# Designing a minibinder against a Fis family regulator

A tryptophan on one strand of a β-sheet, with leucines and a helix nearby, marked the site studied here. The target was a Fis family transcriptional regulator from an unclassified Cellulomonas, possibly a single domain of it, and the binder was a helical protein of 79 residues. All structures and changes in binding were computed, and none was measured.

Target sequence: MRWDELFDDLEAQLRAARADEARGELGELVRAERATVQLGDRLRATRGRQLRVHVGDLAGERDAVVAGELVEVGPDWMLVVEPGARHALVPLGAVQALVGVVAHISPTGAEVERRLRLGSTLRALGRDRAEVQVHTSGRTLVGRIDRVGADHVDVGAGRGGPVWTVPLAALRVVRSR

Starting binder: DDDNPEDNEAALAELKKLLIEKFGMTEEEADSLIRRLRRSFARAGQPKAFIKFIKRLVRVLSKTDNRMALIIMVANYLA

The two are predicted to dock like this:
């Protein structure tokens, strides 16, 4: 796939996601939480810094830790660059504990509203056809992201291999090879 | 000061270099991505955040040629 085609696909996905969010009527709850700093706000302020992310057990690794530089944060995910330039996409729902998050920020009422959710982020990786490692508590799956639904992702091991269907709630880490 | 025009221009030039040399974009593709990002931040009413994002992107991509970082970071901001 050419880069321009990839960017066009990503922009289309983001337009659809923004349209869905606008219909979702998110605004009525924002005022009630403006005085309360949320974890996502502190994570966005932590970009560029080192942190440790405890994600629980992975196959073959008890109490796994994703440690590295926090480089990007979405509404329900974060991207950490580990030593050796390996990248780890971590769903926020998989986070059990964090060390290194900036302690204080001011609450903000005028944040940028464009936010790509985990499913759309995984879909972007699938359009690139990148090979990834998908970690759950009991399994490590190596393959490409074939399809992403509303609450699941299909990981294909390649031609002739199995296709694994993984609920998004079961994902703990998605790593680049 | 946070806004140094020479540093900003250097960051844009370095990003373009990285996109072409590390990620295999043509010059036209790299220019297109930068234009798309600039437009997205302008539409969000945050043109100053654009150059901060560019500098952050350069710092990450100078350390890796992993396509996952590029795709995920830019996807969050393309509209």
């Amino acid at each position: 796939m050419r880069w321009d085609e990839l960017f066009d696909d990503l922009e289309a996905q983001l337009r659809a996601a923004r349209a869905d969010e606008a219909r979702g009527e998110l605004g009525e709850l924002v005022r009630a939480e403006r005085a309360t700093v949320q974890l996502g706000d502190r994570l966005r302020a932590t970009r560029g810094r080192q942190l440790r992310v405890h994600v629980g057990d992975l196959a073959g690794e008890r109490d796994a830790v994703v440690a590295g530089e926090l480089v990007e944060v979405g509404p329900d995910w974060m991207l950490v660059v580990e030593p050796g330039a390996r990248h780890a996409l971590v769903p926020l729902g998989a986070v059990q504990a964090l060390v290194g998050v900036v302690a204080h920020i001011s609450p903000t009422g005028a944040e940028v509203e464009r936010r790509l959710r985990l499913g759309s982020t995984l879909r972007a990786l699938g359009r690139d056809r990148a090979e990834v490692q998908v970690h759950t508590s009991g399994r490590t799956l190596v393959g490409r992201i074939d399809r992403v639904g509303a609450d699941h992702v299909d990981v294909g091991a390649g031609r002739g291999g199995p296709v694994w269907t993984v609920p998004l709630a079961a994902l703990r880490v998605v790593r680049s090879r | 000061d946070d806004d140094n025009p020479e540093d900003n221009e250097a960051a844009l030039a370095e990003l373009k270099k990285l996109l072409i040399e590390k990620f295999g974009m043509t010059e036209e593709e790299a220019d297109s991505l930068i234009r798309r990002l600039r437009r997205s931040f302008a539409r969000a009413g945050q043109p100053k955040a654009f150059i901060k994002f560019i500098k952050r992107l350069v710092r990450v991509l100078s350390k890796t040629d992993n396509r996952m970082a590029l795709i995920i970071m830019v996807a969050n901001y393309l509209a």

Each round mutated the incumbent, the best binder so far, and was judged against it.

## 1. Positions 36 and 78

Mutating arginine 36 to tyrosine and leucine 78 to methionine left predicted binding about the same, and the starting design remained the incumbent. In binder helix 2, Arg36 had formed salt bridges with the target's Asp8 and Glu11, whereas tyrosine hydrogen-bonded to Glu11. In helix 4, methionine kept the leucine's contact with target Phe7 but exchanged Leu10 for Glu11. The salt bridges may have been dispensable, or the mutations may have offset each other.

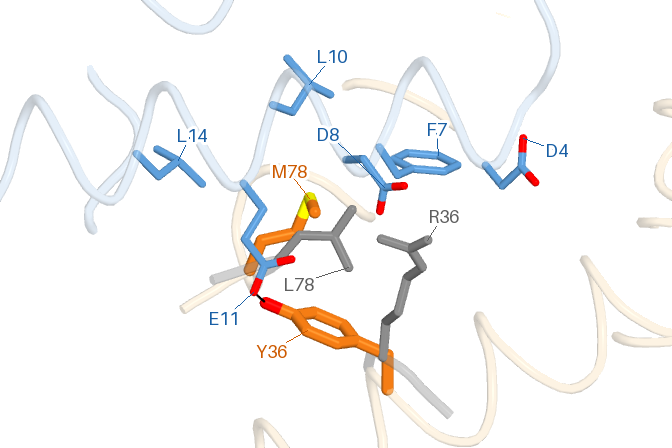
Arginine 36 to tyrosine and leucine 78 to methionine near target Phe7, Asp8, Leu10 and Glu11, with old side chains gray, new ones orange and target residues blue. The close-ups each come from a single predicted structure, whose polar contacts are dashed; the text follows the consensus of the predictions, so the two can differ.

## 2. Positions 75 and 76

Alanine 75 to glycine with asparagine 76 to leucine, both in helix 4, gave a predicted gain and became the incumbent. The asparagine had touched target Trp77 and hydrogen-bonded to the backbone of Val73. Leucine gave up that bond but lay against the target's Glu72, Gly74, Trp77 and Arg114, while glycine only grazed Leu10, which alanine had packed against. Broader nonpolar packing was a plausible cause, although this round could not separate the mutations.

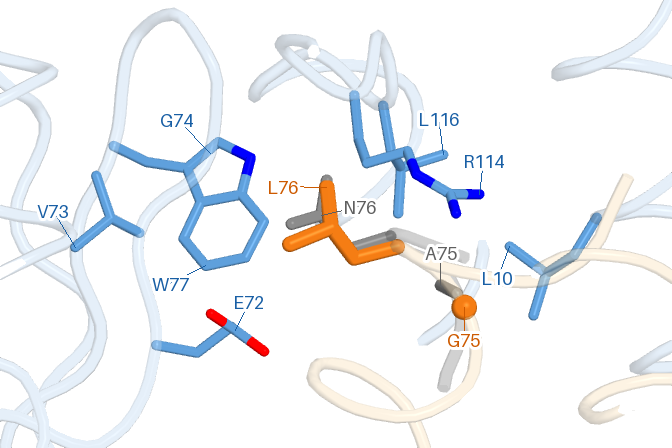
Alanine 75 to glycine and asparagine 76 to leucine, with target Leu10, Glu72, Trp77 and Arg114.

## 3. Positions 46 and 76

A design carrying glutamine 46 to methionine and leucine 76 to histidine scored below the incumbent and was discarded. Methionine, in a binder loop, added packing on the target's Ala110, Glu111 and Val112. Histidine restored the hydrogen bond to target Val73 but lost Gly74. A polar ring may have suited this spot less well than leucine, though either mutation could have been responsible.

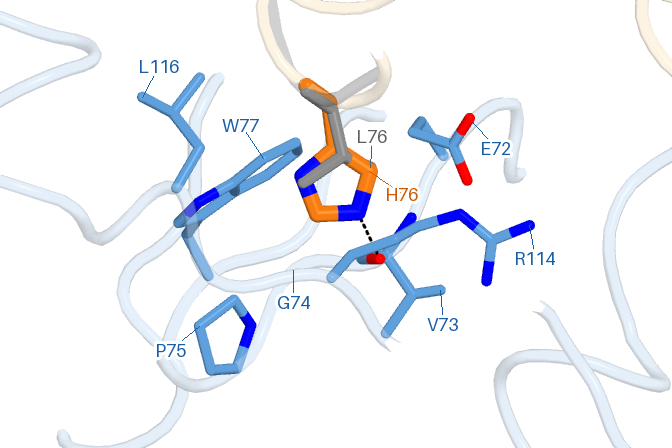
Leucine 76 to histidine, with target Glu72, Val73, Gly74 and Trp77.

## 4. Position 12

Leucine 12 to isoleucine made no appreciable difference to predicted binding and was not kept. Neither side chain, in helix 1, made lasting contact with the target.

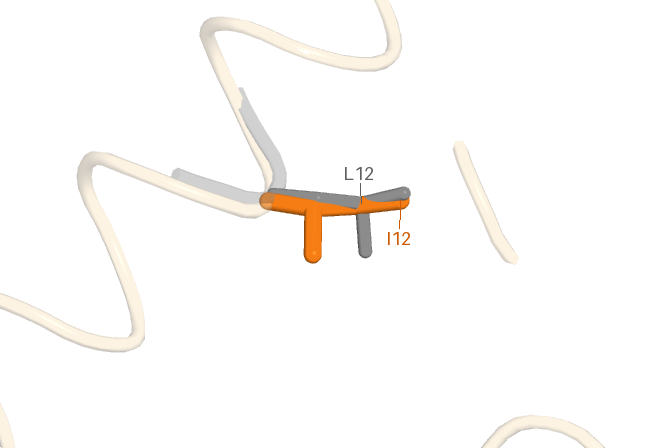
Leucine 12 to isoleucine, with no target residue near enough to draw.

## 5. Position 60

With valine 60 to phenylalanine, in helix 3, the design scored level with the incumbent, which stayed. The ring kept the contact with target Val71 and reached Val81, but the salt bridge from binder Arg59 to target Glu69 disappeared, among other contacts. Gains and losses may have cancelled.

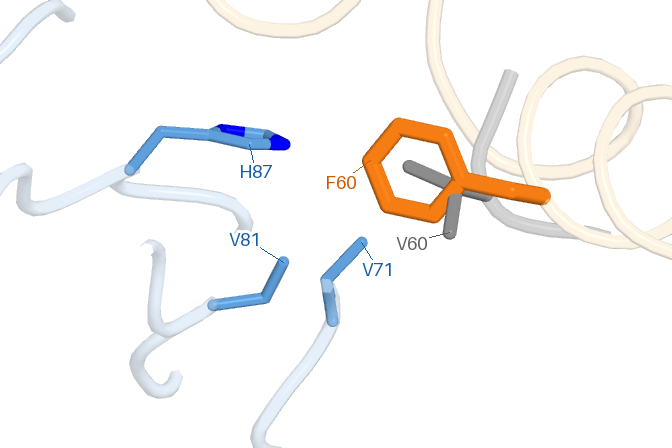
Valine 60 to phenylalanine, with target Val71, Val81 and His87.

## 6. Positions 43 and 68

Arginine 43 to lysine with methionine 68 to isoleucine produced a predicted loss, and both were dropped. The lysine, in helix 2, no longer sat near the like charge of target Arg18, which should have done no harm. In helix 4, isoleucine retained the target's Leu125 and Ser176 but lost His87, and neighbouring binder residues also shed contacts. The shorter, branched side chain was thus the likelier cause, though it was not tested alone.

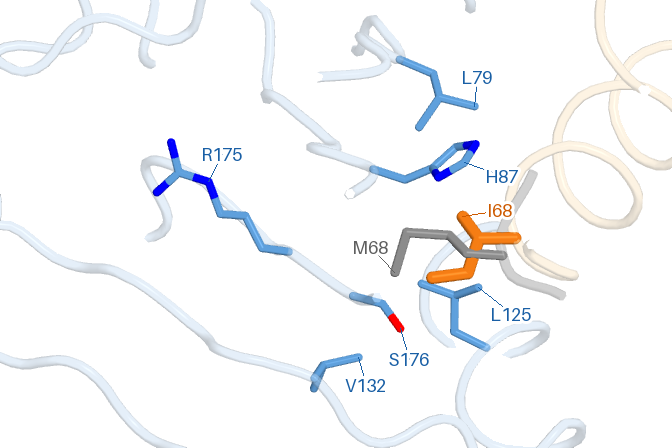
Methionine 68 to isoleucine, with target His87, Leu125 and Ser176.

## 7. Positions 25 and 70

After methionine 25 to arginine and leucine 70 to phenylalanine, the design was expected to be a far weaker binder and was rejected. The binder's Met25, in a loop, and Leu70, in helix 4, had both touched target Trp3, and Met25 also met Phe7. The mutant could not be placed reliably on the target, so there were no new contacts to explain the result. Added charge or bulk might have disrupted this nonpolar cluster.

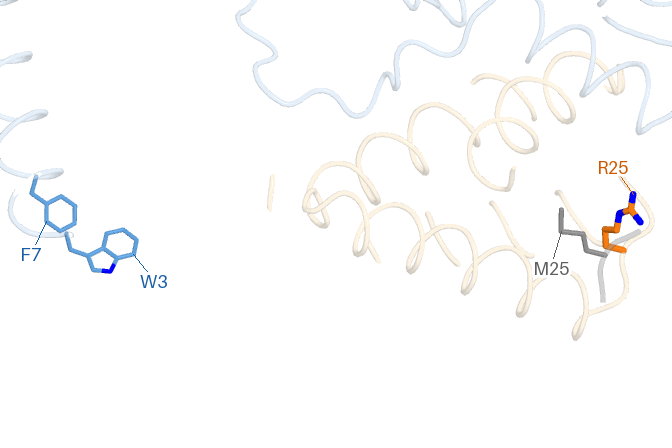
Methionine 25 to arginine, with target Trp3 and Phe7.

## 8. Position 29

Glutamate 29 to lysine scored above the incumbent and replaced it. The glutamate, in helix 2, had rested on target Trp3, close to the negative charge of Asp4. Lysine formed a salt bridge with Asp4 instead. Turning repulsion into attraction probably outweighed its new proximity to the target's positive Arg2.

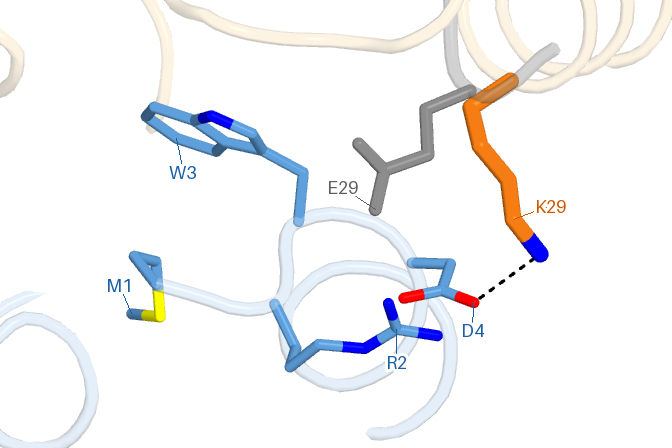
Glutamate 29 to lysine, with target Arg2, Trp3 and Asp4.

## 9. Position 51

Predicted binding was essentially unchanged by isoleucine 51 to alanine, which was not carried forward. This helix 3 position had no persistent contact with the target before or after.

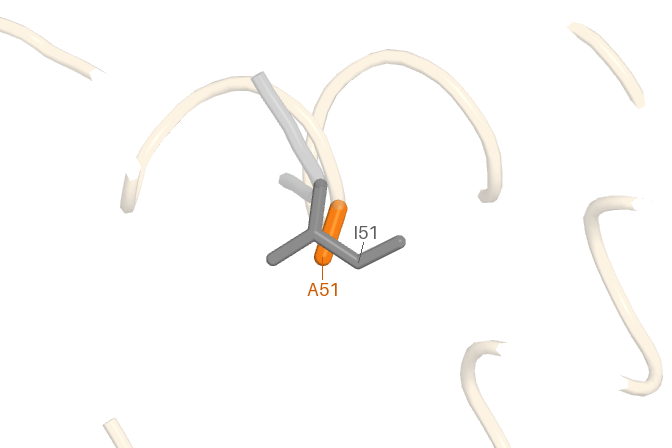
Isoleucine 51 to alanine, with no target residue within drawing range.

## 10. Position 23

Phenylalanine 23 to methionine brought a predicted loss, and the phenylalanine was retained. From helix 1, it had packed against target Trp3 and hydrogen-bonded to it through its own backbone. Methionine maintained neither interaction, suggesting that the rigid ring had helped hold this part of the binder in position.

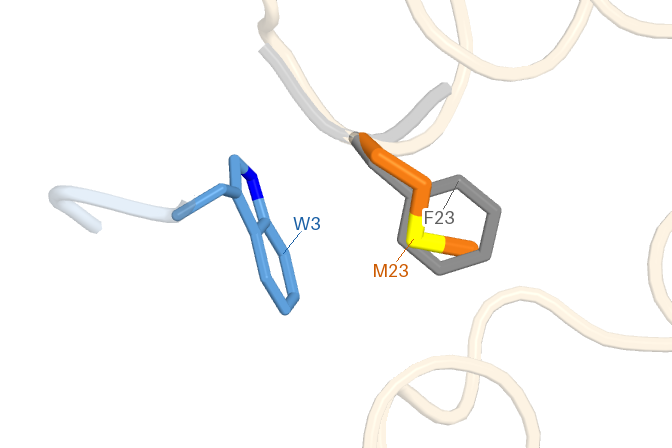
Phenylalanine 23 to methionine, with target Trp3.

## 11. Positions 44 and 71

The pairing of alanine 44 to serine and isoleucine 71 to leucine scored below the incumbent and was set aside. Serine, in helix 2, gained a hydrogen bond to target Arg114. In helix 4, isoleucine had touched the target's Trp3, Leu6, Ala124, Leu125 and Asp128, of which leucine kept only Asp128. The binder's Phe23 and Met25 also lost Trp3. The altered branching at position 71 seemed the likelier cause, but was not isolated.

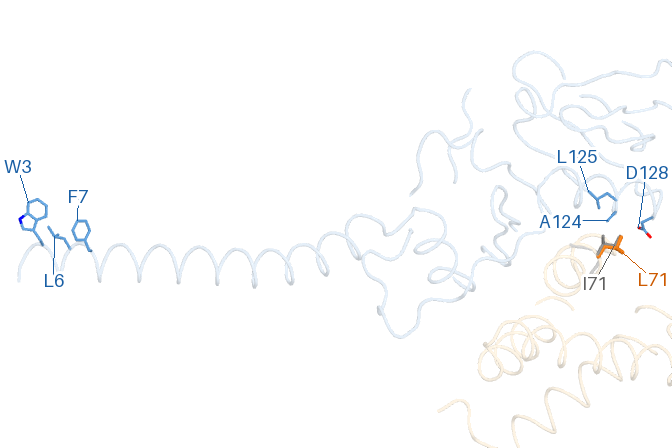
Isoleucine 71 to leucine, with target Trp3, Leu6, Ala124, Leu125 and Asp128.

## 12. Position 68

Methionine 68 to tryptophan was expected to give a stronger binder, and it became the incumbent. The indole preserved methionine's contacts with the target's His87, Leu125 and Ser176 and extended to Val132, Val174 and Arg175. A large, flat ring apparently filled this recess between helix and sheet better than methionine or the isoleucine of round 6.

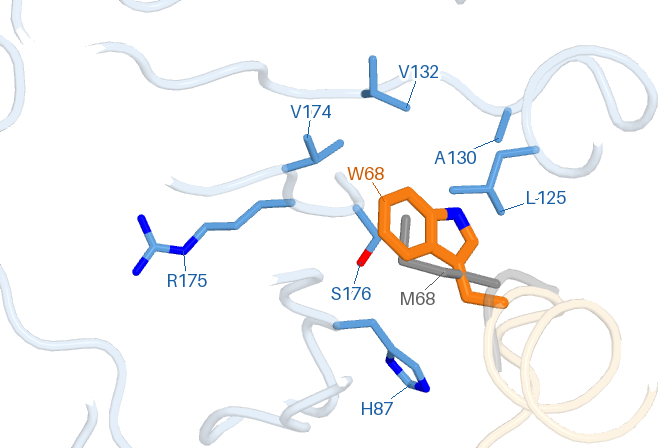
Methionine 68 to tryptophan, with target His87, Leu125, Val132 and Val174.

## 13. Position 76

Reverting leucine 76 to asparagine led to a predicted loss, so leucine stayed. Asparagine recovered its hydrogen bond to the backbone of target Val73 but gave up Gly74, Arg114 and Leu116. Because binder Gly75 was unchanged, this round isolated the leucine's advantage. As with histidine, the hydrogen bond seemed a poor exchange for nonpolar packing.

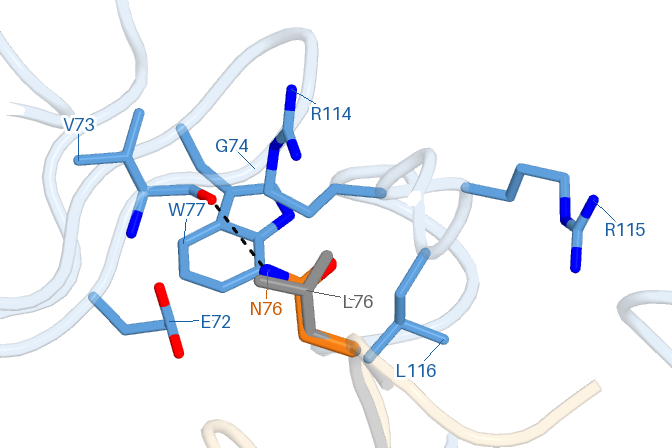
Leucine 76 to asparagine, with target Val73, Trp77, Arg114 and Leu116, and the old binder laid onto the new pose.

## 14. Positions 68 and 69

A large predicted loss followed tryptophan 68 to methionine with alanine 69 to asparagine, and neither was kept. Methionine picked up target Leu89 but lost His87, Val132, Val174 and Arg175. Asparagine hydrogen-bonded to target His87, which alanine had hardly touched. Removing the indole presumably explained part of the loss, and the cost of burying a polar amide may have added to it.

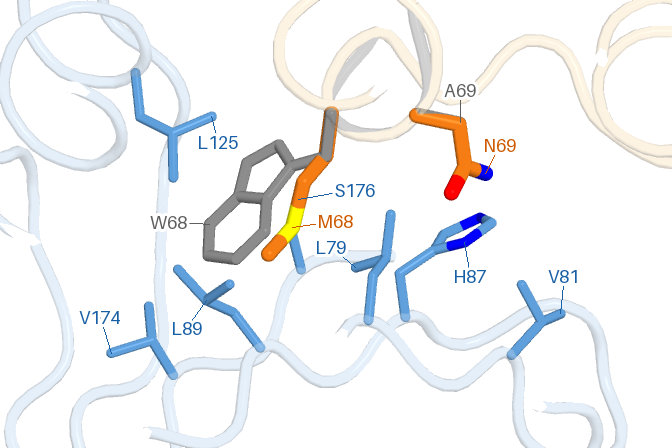
Tryptophan 68 to methionine and alanine 69 to asparagine, with target His87, Leu89 and Val174, and the old binder laid onto the new pose.

## 15. Position 72

Isoleucine 72 to leucine scored about the same as the incumbent and was not adopted. Both side chains packed from helix 4 against the target's Trp77, Leu79, Thr121 and Leu125, so this pocket appeared to accept either shape.

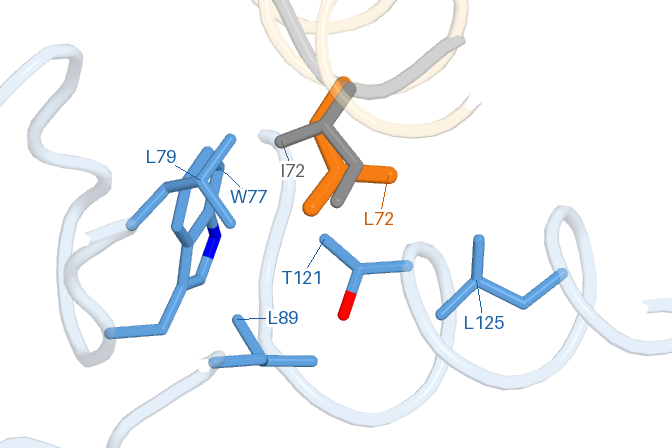
Isoleucine 72 to leucine, with target Trp77, Leu79, Thr121 and Leu125.

## What the predictions favored

The best design came from round 12 and carried Lys29, Trp68, Gly75 and Leu76. It scored far above the start, with a confidently predicted interface.

Final binder: DDDNPEDNEAALAELKKLLIEKFGMTEEKADSLIRRLRRSFARAGQPKAFIKFIKRLVRVLSKTDNRWALIIMVGLYLA

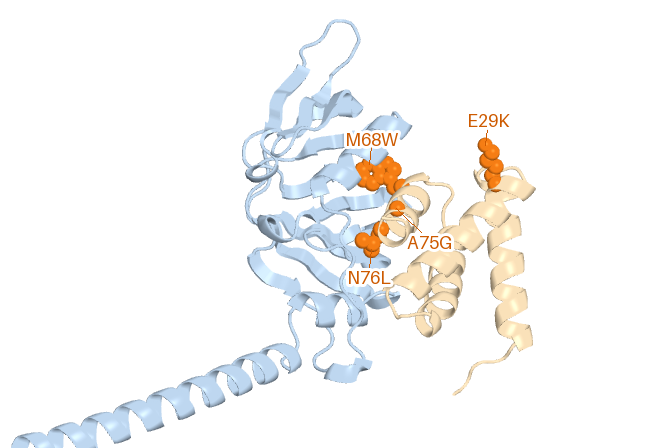
The final complex, with the target pale blue, the binder pale orange and side chains that differ from the start as orange spheres.

Binder helix 4 carried the interface. The predictions favored a large aromatic at position 68, near target His87 and Val174, and leucine at 76, beside target Trp77. Isoleucine or leucine served at 72, while isoleucine seemed preferable at 71. Glycine 75 was never tested alone.

Around this core, the binder's Arg56, Arg59, Lys63 and Arg67 paired with the target's Glu72, Glu69 and Asp128, and binder Tyr77 hydrogen-bonded to target Arg47 and Glu72, though none of these was varied. Lysine at binder position 29 and phenylalanine at 23 were also favored, with the caveat that their contacts with the target's N-terminus did not persist in the final model.

The predictions argued against polar residues at binder position 76, smaller side chains at 68, glutamate near target Asp4, and combining arginine at 25 with phenylalanine at 70. New hydrogen bonds repeatedly failed to make up for lost packing.